# Nanobody edits against an SseB N-terminal domain

This site asked a binder to cover exposed aromatic and aliphatic side chains while accommodating the polar and acidic groups among them. It spanned strands, loops and a helical stretch of an SseB protein N-terminal domain-containing protein from Actinomycetes. All structures and binding changes here came from a computational model assessing predicted interfaces, and none was measured.

Target sequence: MSYSVFVQRFAHGDAAPMDDALAQELLAPYVVRSEPEFGFVRIAASDGGRADVYASPGSLMVSRFSWGGILDVLAGLVERLDAVLLLQEGVAVLATAGQRAHLPPELQPDAVVVDLTGAAVRAVIEGL

Starting nanobody: QVQLVESGGGLVQPRGSLRLSCAASGFTLRFTPMSWYRQAPGKEREMVSTIYFNPDFTNYSDSVKGRFTISRDNAKNTVYLHMNSLKPEDTAVYYCNAERIRGNPWGQGTQVTVSS

Backbone model:
């Protein structure tokens, strides 16, 4: 799968910094390959699912990911980093209704509030 | 309706330069990963470059790295490919595409021809 999603924080209608060190710490238990000079790690969940994660300041791009355990890892990152999951189609998946007002205006109408689990994330992606 | 329109191709001498444009309508490309692909006659379409919503994060195929630069103008809803140091092997039809899994039809593209 070449589908990409983003762990991204927003505030006051724009992209906002997130705790990049915490993001690295939260990913560390899952890392099976690292190329830090390129901001790259490959992660594996306990069910054997994999994902490629690319980091830049304030943002994670997640590509080539399996369903299942990887989506649970992503849901946990989003929660711990006070972020949203931005889907490739431009749909933001939110943990709380209050987060909608922090999104850029062009993302607000299509944003979806879910109980942030891997299963809920999968359901949103499949329903697009 | 989503529409992507490529332009800026043409005939150019070796080591010349061109700028390709990809105008998007029907969606805001600001938060969508955008890519350039190319297809030479008799070959499969190949990725050239990708730009993400964070413009400092880009990817290039090895064959174009250092010569091509992808960029985006969010106000114009347009993605560019700045091509420098062009070579005959860069001759192809160039397509832009949103990195969306669903509903991503290919457009007509724009022809780039580098004479030898």
């Amino acid at each position: 799968m070449s589908y990409s999603v983003f762990v991204q924080r927003f505030a006051h209608g724009d992209a906002a910094p997130m705790d990049d060190a915490l993001a690295q710490e939260l990913l560390a238990p899952y890392v099976v390959r690292s190329e830090p000079e390129f901001g790259f790690v490959r992660i594996a969940a306990s069910d054997g699912g994999r994902a490629d994660v690319y980091a830049s300041p304030g943002s994670l791009m997640v590509s080539r990911f399996s369903w299942g355990g990887i989506l649970d890892v992503l849901a946990g990152l989003v929660e711990r980093l006070d972020a949203v999951l931005l889907l490739q189609e431009g749909v933001a998946v939110l943990a709380t209704a209050g987060q909608r007002a922090h999104l850029p205006p062009e993302l607000q109408p299509d944003a979806v509030v879910v109980d942030l689990t891997g299963a809920a994330v999968r359901a949103v992606i499949e329903g697009l | 309706q989503v529409q992507l329109v490529e332009s800026g191709g043409g005939l150019v001498q070796p080591r010349g330069s061109l700028r390709l444009s990809c105008a998007a309508s029907g969606f805001t490309l600001r938060f969508t990963p955008m890519s350039w692909y190319r297809q030479a006659p008799g070959k499969e379409r190949e990725m050239v470059s990708t730009i993400y919503f964070n413009p400092d994060f880009t990817n290039y195929s090895d064959s174009v790295k250092g010569r091509f630069t992808i960029s985006r103008d969010n106000a114009k809803n347009t993605v560019y490919l700045h091509m420098n140091s062009l070579k005959p092997e860069d001759t192809a039809v160039y397509y832009c595409n949103a990195e969306r899994i669903r509903g991503n039809p290919w457009g007509q593209g724009t022809q780039v021809t580098v004479s030898s």

Numbering ran sequentially along each chain, without antibody conventions. At the start, the binder's CDR1 reached target Asp14, Gln88 and the region around Leu107, CDR2 lay against the strands bearing Phe6 and Met61, and CDR3 met Gln88 and Glu89. Each design was made by editing the incumbent, the best binder so far.

## Tyrosine 52 to phenylalanine, arginine 102 to isoleucine

Tyrosine 52 to phenylalanine with arginine 102 to isoleucine sent predicted binding down against the incumbent. Binder Tyr52, in CDR2, had rested on target Phe6 and Met61, while Arg102 in CDR3 had no stable partner. The design lost a hydroxyl and a charge, but yielded no reliable pose to show which mattered.

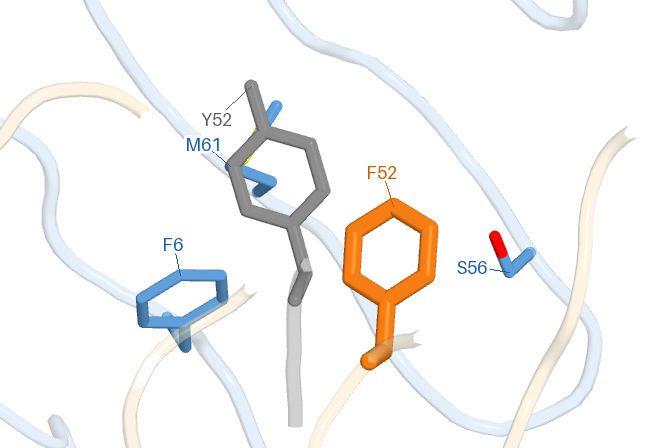
Tyrosine 52 to phenylalanine near target Phe6, Ser56 and Met61, with the old side chain gray, the new one orange and target residues blue. The close-ups each come from a single predicted structure, whose polar contacts are dashed; the text goes by what most predictions agree on, which may be fewer bonds.

## Phenylalanine 31 to tryptophan

Phenylalanine 31 to tryptophan probably bound tighter, by the model's estimate, and became the incumbent. The CDR1 residue kept its contacts with target Pro104, Glu106 and Leu107 and added Phe10 and Ala15. The larger ring plausibly bridged these neighboring patches.

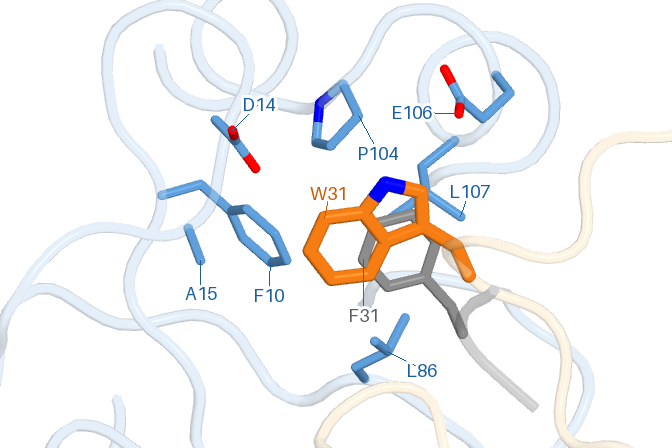
Phenylalanine 31 to tryptophan among target Phe10, Ala15, Pro104, Glu106 and Leu107.

## Threonine 32 to histidine, isoleucine 101 to tyrosine

Predicted affinity improved after threonine 32 to histidine and isoleucine 101 to tyrosine, and both were kept. Neither position had held the target steadily; now binder His32 grazed target Glu89 and Gly90, while Tyr101 still lacked a partner. The benefit may have been indirect, since binder Arg100 gained packing against target Tyr3 and a salt bridge to Glu89.

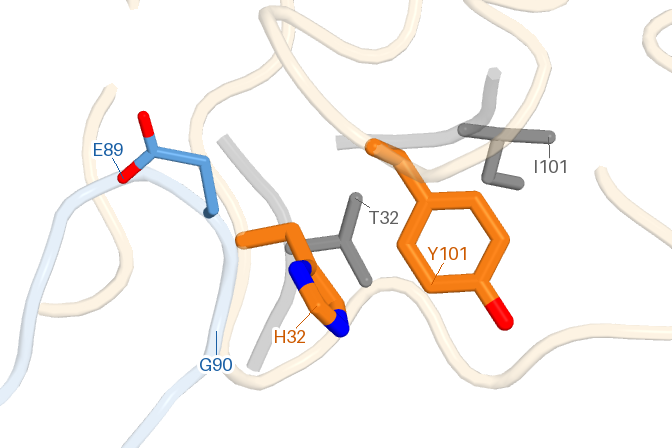
Threonine 32 to histidine and isoleucine 101 to tyrosine, with target Glu89 and Gly90.

## Tryptophan 31 to phenylalanine, histidine 32 to serine

Tryptophan 31 to phenylalanine with histidine 32 to serine lowered predicted affinity sharply. Binder Phe31 gave up target Phe10, Ala15 and a hydrogen bond to Glu106, which its ring could not donate. Ser32 made no lasting contact, and binder Arg102 lost a salt bridge the incumbent had formed with target Asp110. Either edit could have contributed.

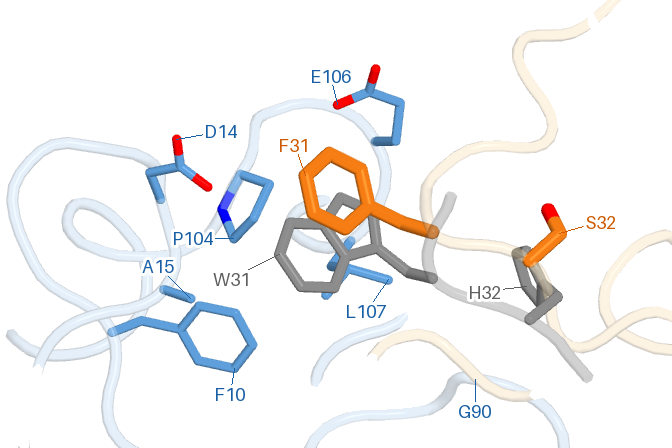
Tryptophan 31 to phenylalanine and histidine 32 to serine near target Phe10, Ala15, Gly90 and Glu106.

## Tyrosine 52 to leucine

With tyrosine 52 to leucine, predicted binding fell far below the incumbent's. Leucine retained target Met61 but left Phe6, as did binder Phe57. New hydrogen bonds elsewhere apparently did not compensate for poorer coverage of that ring.

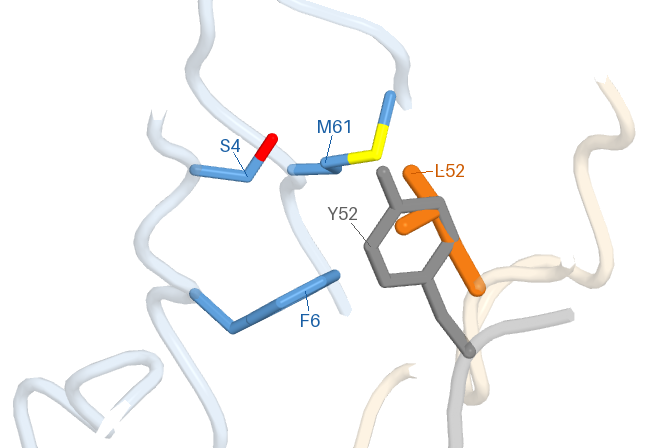
Tyrosine 52 to leucine beside target Ser4, Phe6 and Met61.

## Phenylalanine 57 to tyrosine

Phenylalanine 57 to tyrosine was predicted to bind much more loosely. The CDR2 phenylalanine had lain across target Phe6, Tyr54 to Ser56, and Ser59 to Met61, whereas tyrosine kept only Tyr54 and Met61. Binder Asp56 also lost its hydrogen bond to target Ser56. The snug fit seemingly left no room for a hydroxyl.

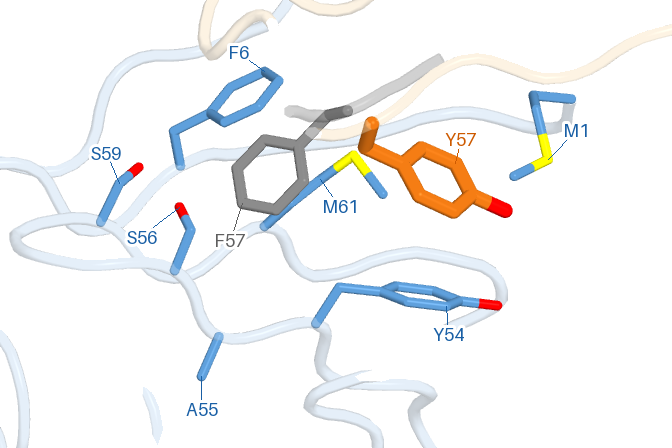
Phenylalanine 57 to tyrosine against target Phe6, Tyr54, Ser56 and Met61.

## Proline 33 to asparagine

Modelled affinity was reduced after proline 33 to asparagine. This CDR1 position exchanged packing on target Gln88 for a hydrogen bond to Ser4, and binder Phe57 slipped off target Ala55. The polar contact may not have repaid the lost packing.

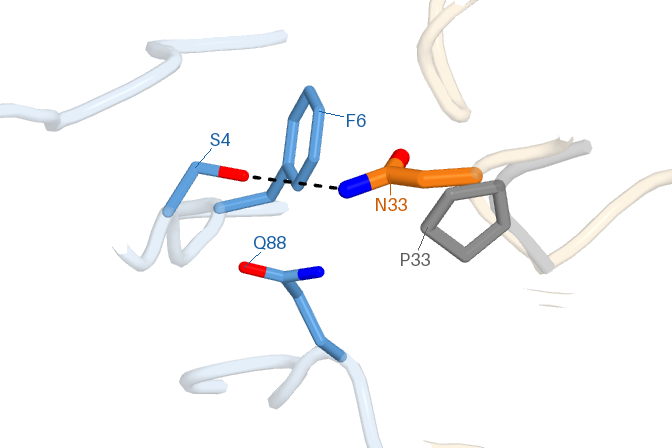
Proline 33 to asparagine near target Ser4, Phe6 and Gln88.

## Arginine 100 to tyrosine, arginine 102 to tyrosine

Changing arginine 100 to tyrosine and arginine 102 to tyrosine greatly lowered predicted affinity. Binder Tyr100 still covered target Tyr3, Gln88 and Glu89, but Tyr102 found no steady partner, and the pose moved. The salt bridges to target Glu89 and Asp110 both vanished, suggesting that packing could not replace charge here.

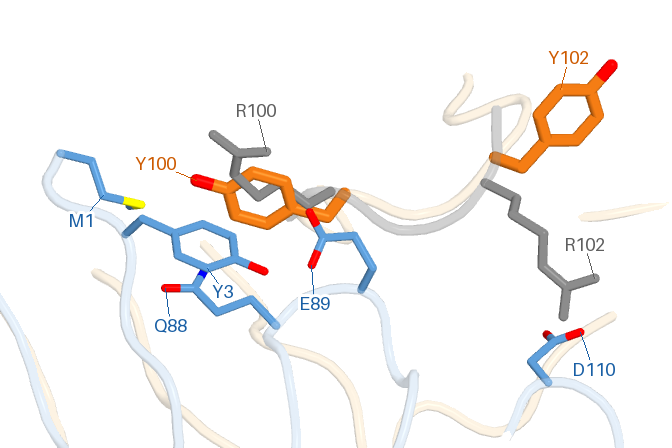
Arginine 100 to tyrosine and arginine 102 to tyrosine, with target Tyr3, Gln88, Glu89 and Asp110.

## Histidine 32 to phenylalanine, proline 33 to tyrosine

Histidine 32 to phenylalanine with proline 33 to tyrosine took predicted binding down. Binder Phe32 settled against target Gly90, and Tyr33 kept Gln88 while adding Phe6 and a hydrogen bond to the Ser4 backbone. However, binder Arg30 lost its salt bridge to target Asp14, perhaps because the added bulk displaced CDR1.

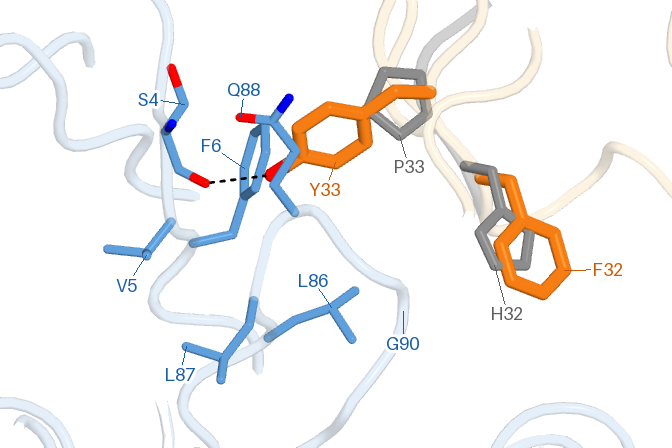
Histidine 32 to phenylalanine and proline 33 to tyrosine near target Ser4, Phe6, Gln88 and Gly90.

## Asparagine 54 to tryptophan

Asparagine 54 to tryptophan was probably far looser than the incumbent, according to the model. The CDR2 asparagine had only brushed target Ser56, Pro57 and Ser59. Tryptophan may have been too large for that turn, though no dependable pose emerged to confirm it.

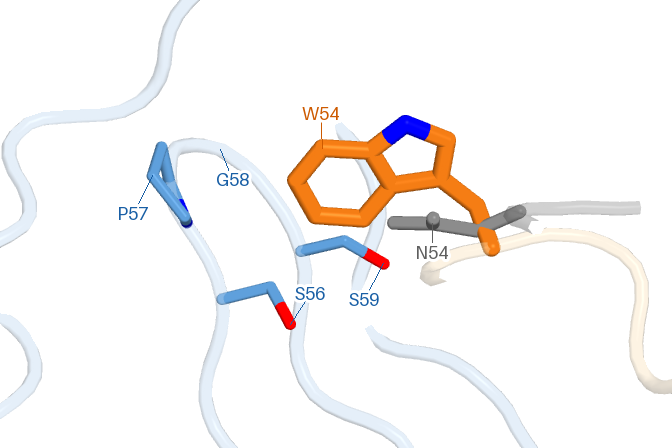
Asparagine 54 to tryptophan beside target Ser56, Pro57 and Ser59.

## Arginine 100 to lysine

Predicted affinity was essentially unchanged after arginine 100 to lysine, so the incumbent stayed. Lysine lay against target Gln88 and Glu89 without the Tyr3 contact or the salt bridge. A positive charge near Glu89 may have sufficed.

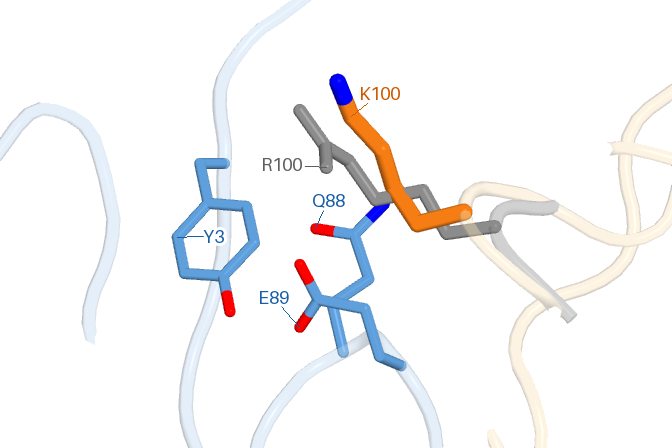
Arginine 100 to lysine near target Tyr3, Gln88 and Glu89.

## Arginine 100 to glutamine

Arginine 100 to glutamine cut predicted affinity steeply. Neutral glutamine retained target Tyr3 and Gln88 but lost Glu89 entirely. Set beside lysine, this pointed to charge as the position's main contribution.

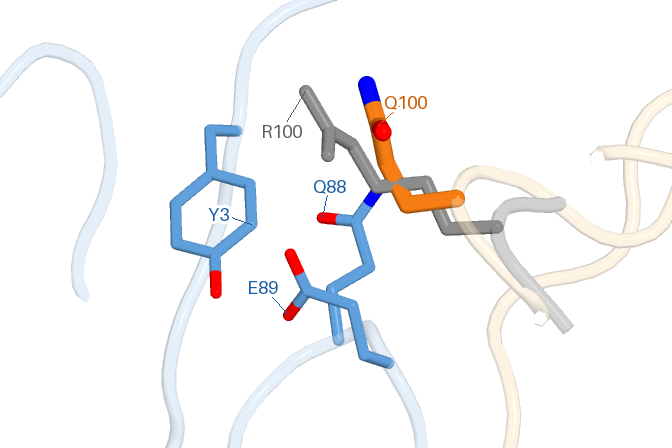
Arginine 100 to glutamine near target Tyr3, Gln88 and Glu89.

## Histidine 32 to serine, tyrosine 52 to proline

Histidine 32 to serine with tyrosine 52 to proline left predicted binding far below the incumbent's. Binder Ser32 lost the light contact with target Glu89 and Gly90, and Pro52 kept Phe6 but not Met61. The pose changed, taking binder Pro33 and Arg100 off target Gln88. Proline might have distorted CDR2, but the edits' effects were inseparable.

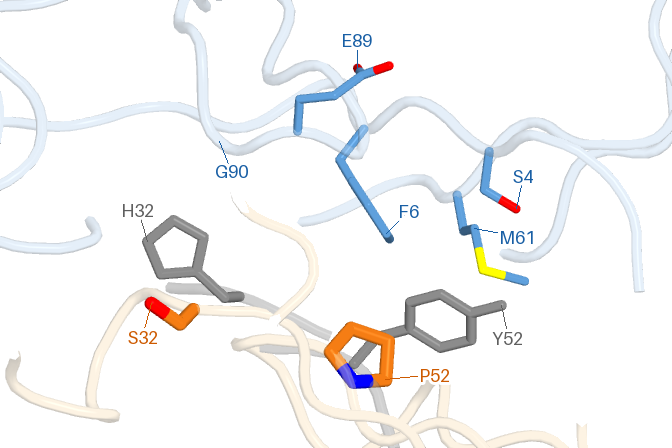
Histidine 32 to serine and tyrosine 52 to proline, with target Phe6, Met61, Glu89 and Gly90.

## Phenylalanine 53 to leucine

Phenylalanine 53 to leucine was expected to bind much more loosely. The smaller CDR2 side chain held target Phe6 and Leu86 but lost Gln8. Binder Phe57 also left target Phe6, and Arg100 lost its salt bridge, suggesting that a broad ring here steadied the wider interface.

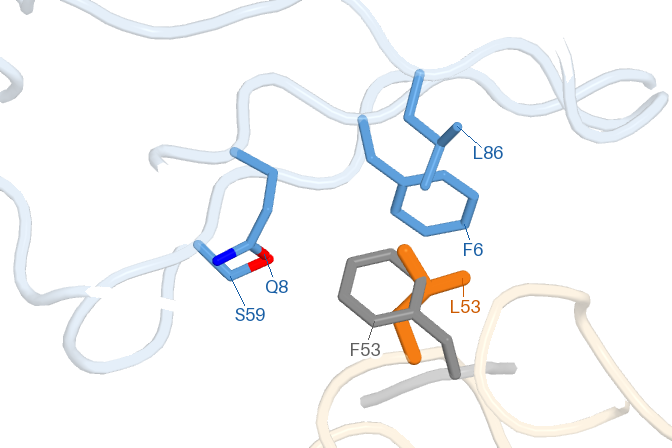
Phenylalanine 53 to leucine among target Phe6, Gln8 and Leu86.

## Tyrosine 52 to valine

Predicted affinity was greatly reduced after tyrosine 52 to valine. The short, branched side chain may have been unable to span target Phe6 and Met61 as tyrosine had, but the pose was too uncertain to tell.

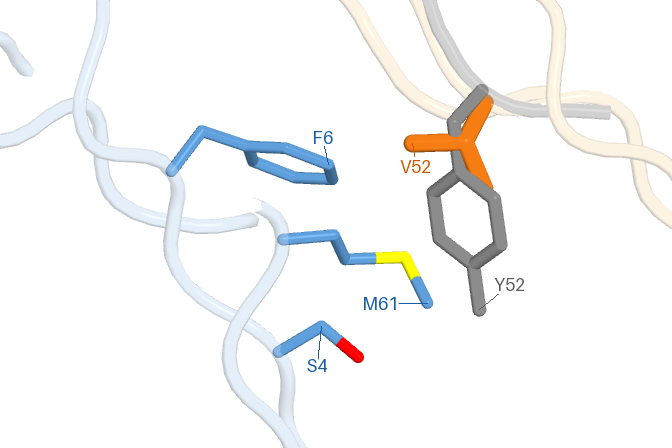
Tyrosine 52 to valine near target Ser4, Phe6 and Met61.

## Proline 33 to alanine, phenylalanine 53 to tryptophan

Proline 33 to alanine with phenylalanine 53 to tryptophan raised predicted affinity, giving a new incumbent. Binder Ala33 preserved the contact with target Gln88, while Trp53 kept Phe6, Gln8 and Leu86 and reached Ala15. Binder Asn54 gained a hydrogen bond to target Ser59. Wider ring coverage was a plausible cause, although neither edit was tested alone.

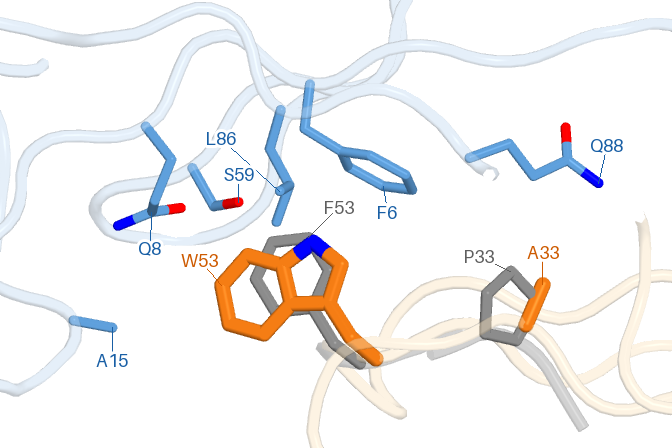
Proline 33 to alanine and phenylalanine 53 to tryptophan, with target Phe6, Gln8, Ala15, Leu86 and Gln88.

## Threonine 50 to isoleucine, arginine 100 to serine

Threonine 50 to isoleucine with arginine 100 to serine drove predicted binding far down. In CDR2, Ile50 skimmed target Met1 as threonine had, and now Gln88 too. Binder Ser100 abandoned target Tyr3 and Gln88 and only grazed Glu89, consistent with a need for length and charge there.

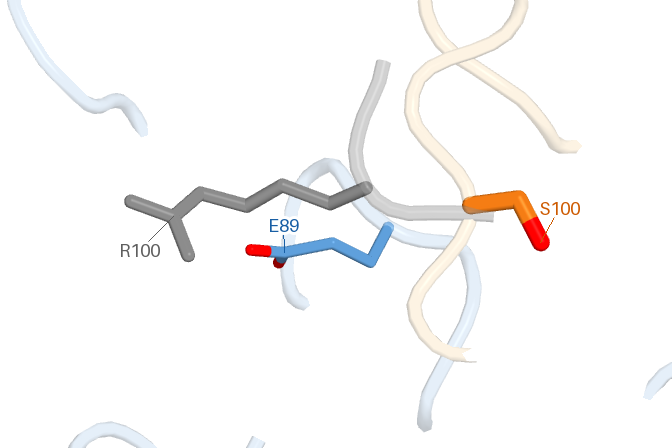
Arginine 100 to serine near target Glu89, with the old binder laid onto the new pose.

## Tyrosine 52 to glutamine

Tyrosine 52 to glutamine was probably tighter in the model and became the incumbent. Glutamine kept target Phe6 and Met61 and dropped Ser4, so contacts alone did not explain the gain. Like tyrosine, it had both reach and a polar tip. Unlike the earlier replacements, however, it was tested alongside binder Ala33 and Trp53.

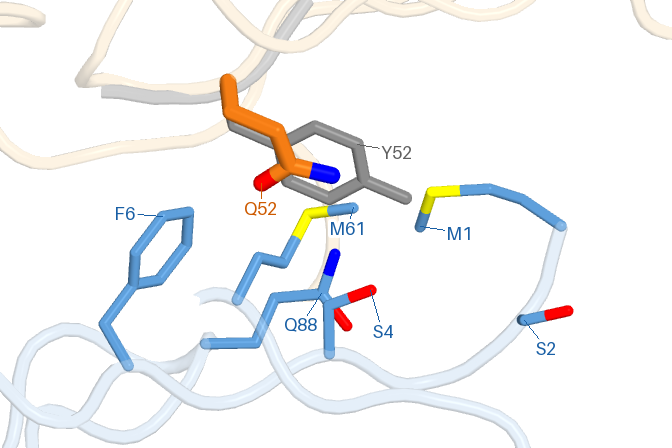
Tyrosine 52 to glutamine beside target Ser4, Phe6 and Met61.

## What the predictions favored

The best design carried Trp31, His32, Ala33, Gln52, Trp53 and Tyr101. It was predicted to bind far better than the starting nanobody, with a confidently modelled interface.

Final sequence: QVQLVESGGGLVQPRGSLRLSCAASGFTLRWHAMSWYRQAPGKEREMVSTIQWNPDFTNYSDSVKGRFTISRDNAKNTVYLHMNSLKPEDTAVYYCNAERYRGNPWGQGTQVTVSS

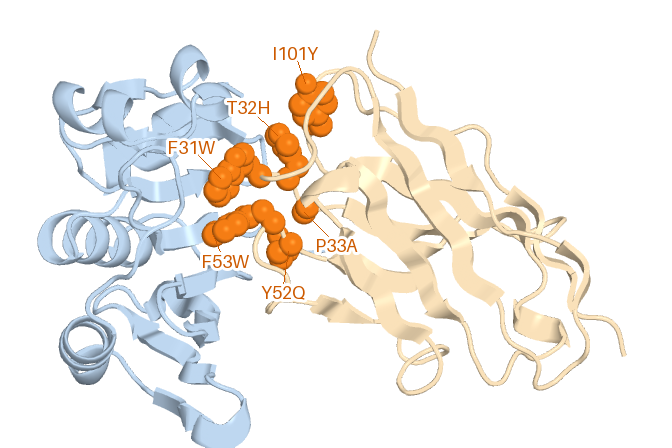
The final complex, with the target pale blue, the binder pale orange and side chains that differ from the start as orange spheres.

The predictions favored broad aromatic rings at binder positions 31 and 53: the first spanning target Phe10, Ala15 and the Leu107 region, the second covering Phe6, Gln8 and Leu86. Position 57 suited phenylalanine, lying across the strands around target Met61. Position 52 did best with a long, polar-tipped side chain over target Phe6 and Met61, and position 33 with a small nonpolar one against Gln88.

Binder position 100 called for arginine or lysine near target Glu89. Binder Arg30 and Arg102 paired with target Asp14 and Asp110, though neither was edited alone. The predictions argued against neutral residues at 100, aliphatic ones at 52, leucine at 53, tryptophan at 54 and a hydroxyl on the ring at 57.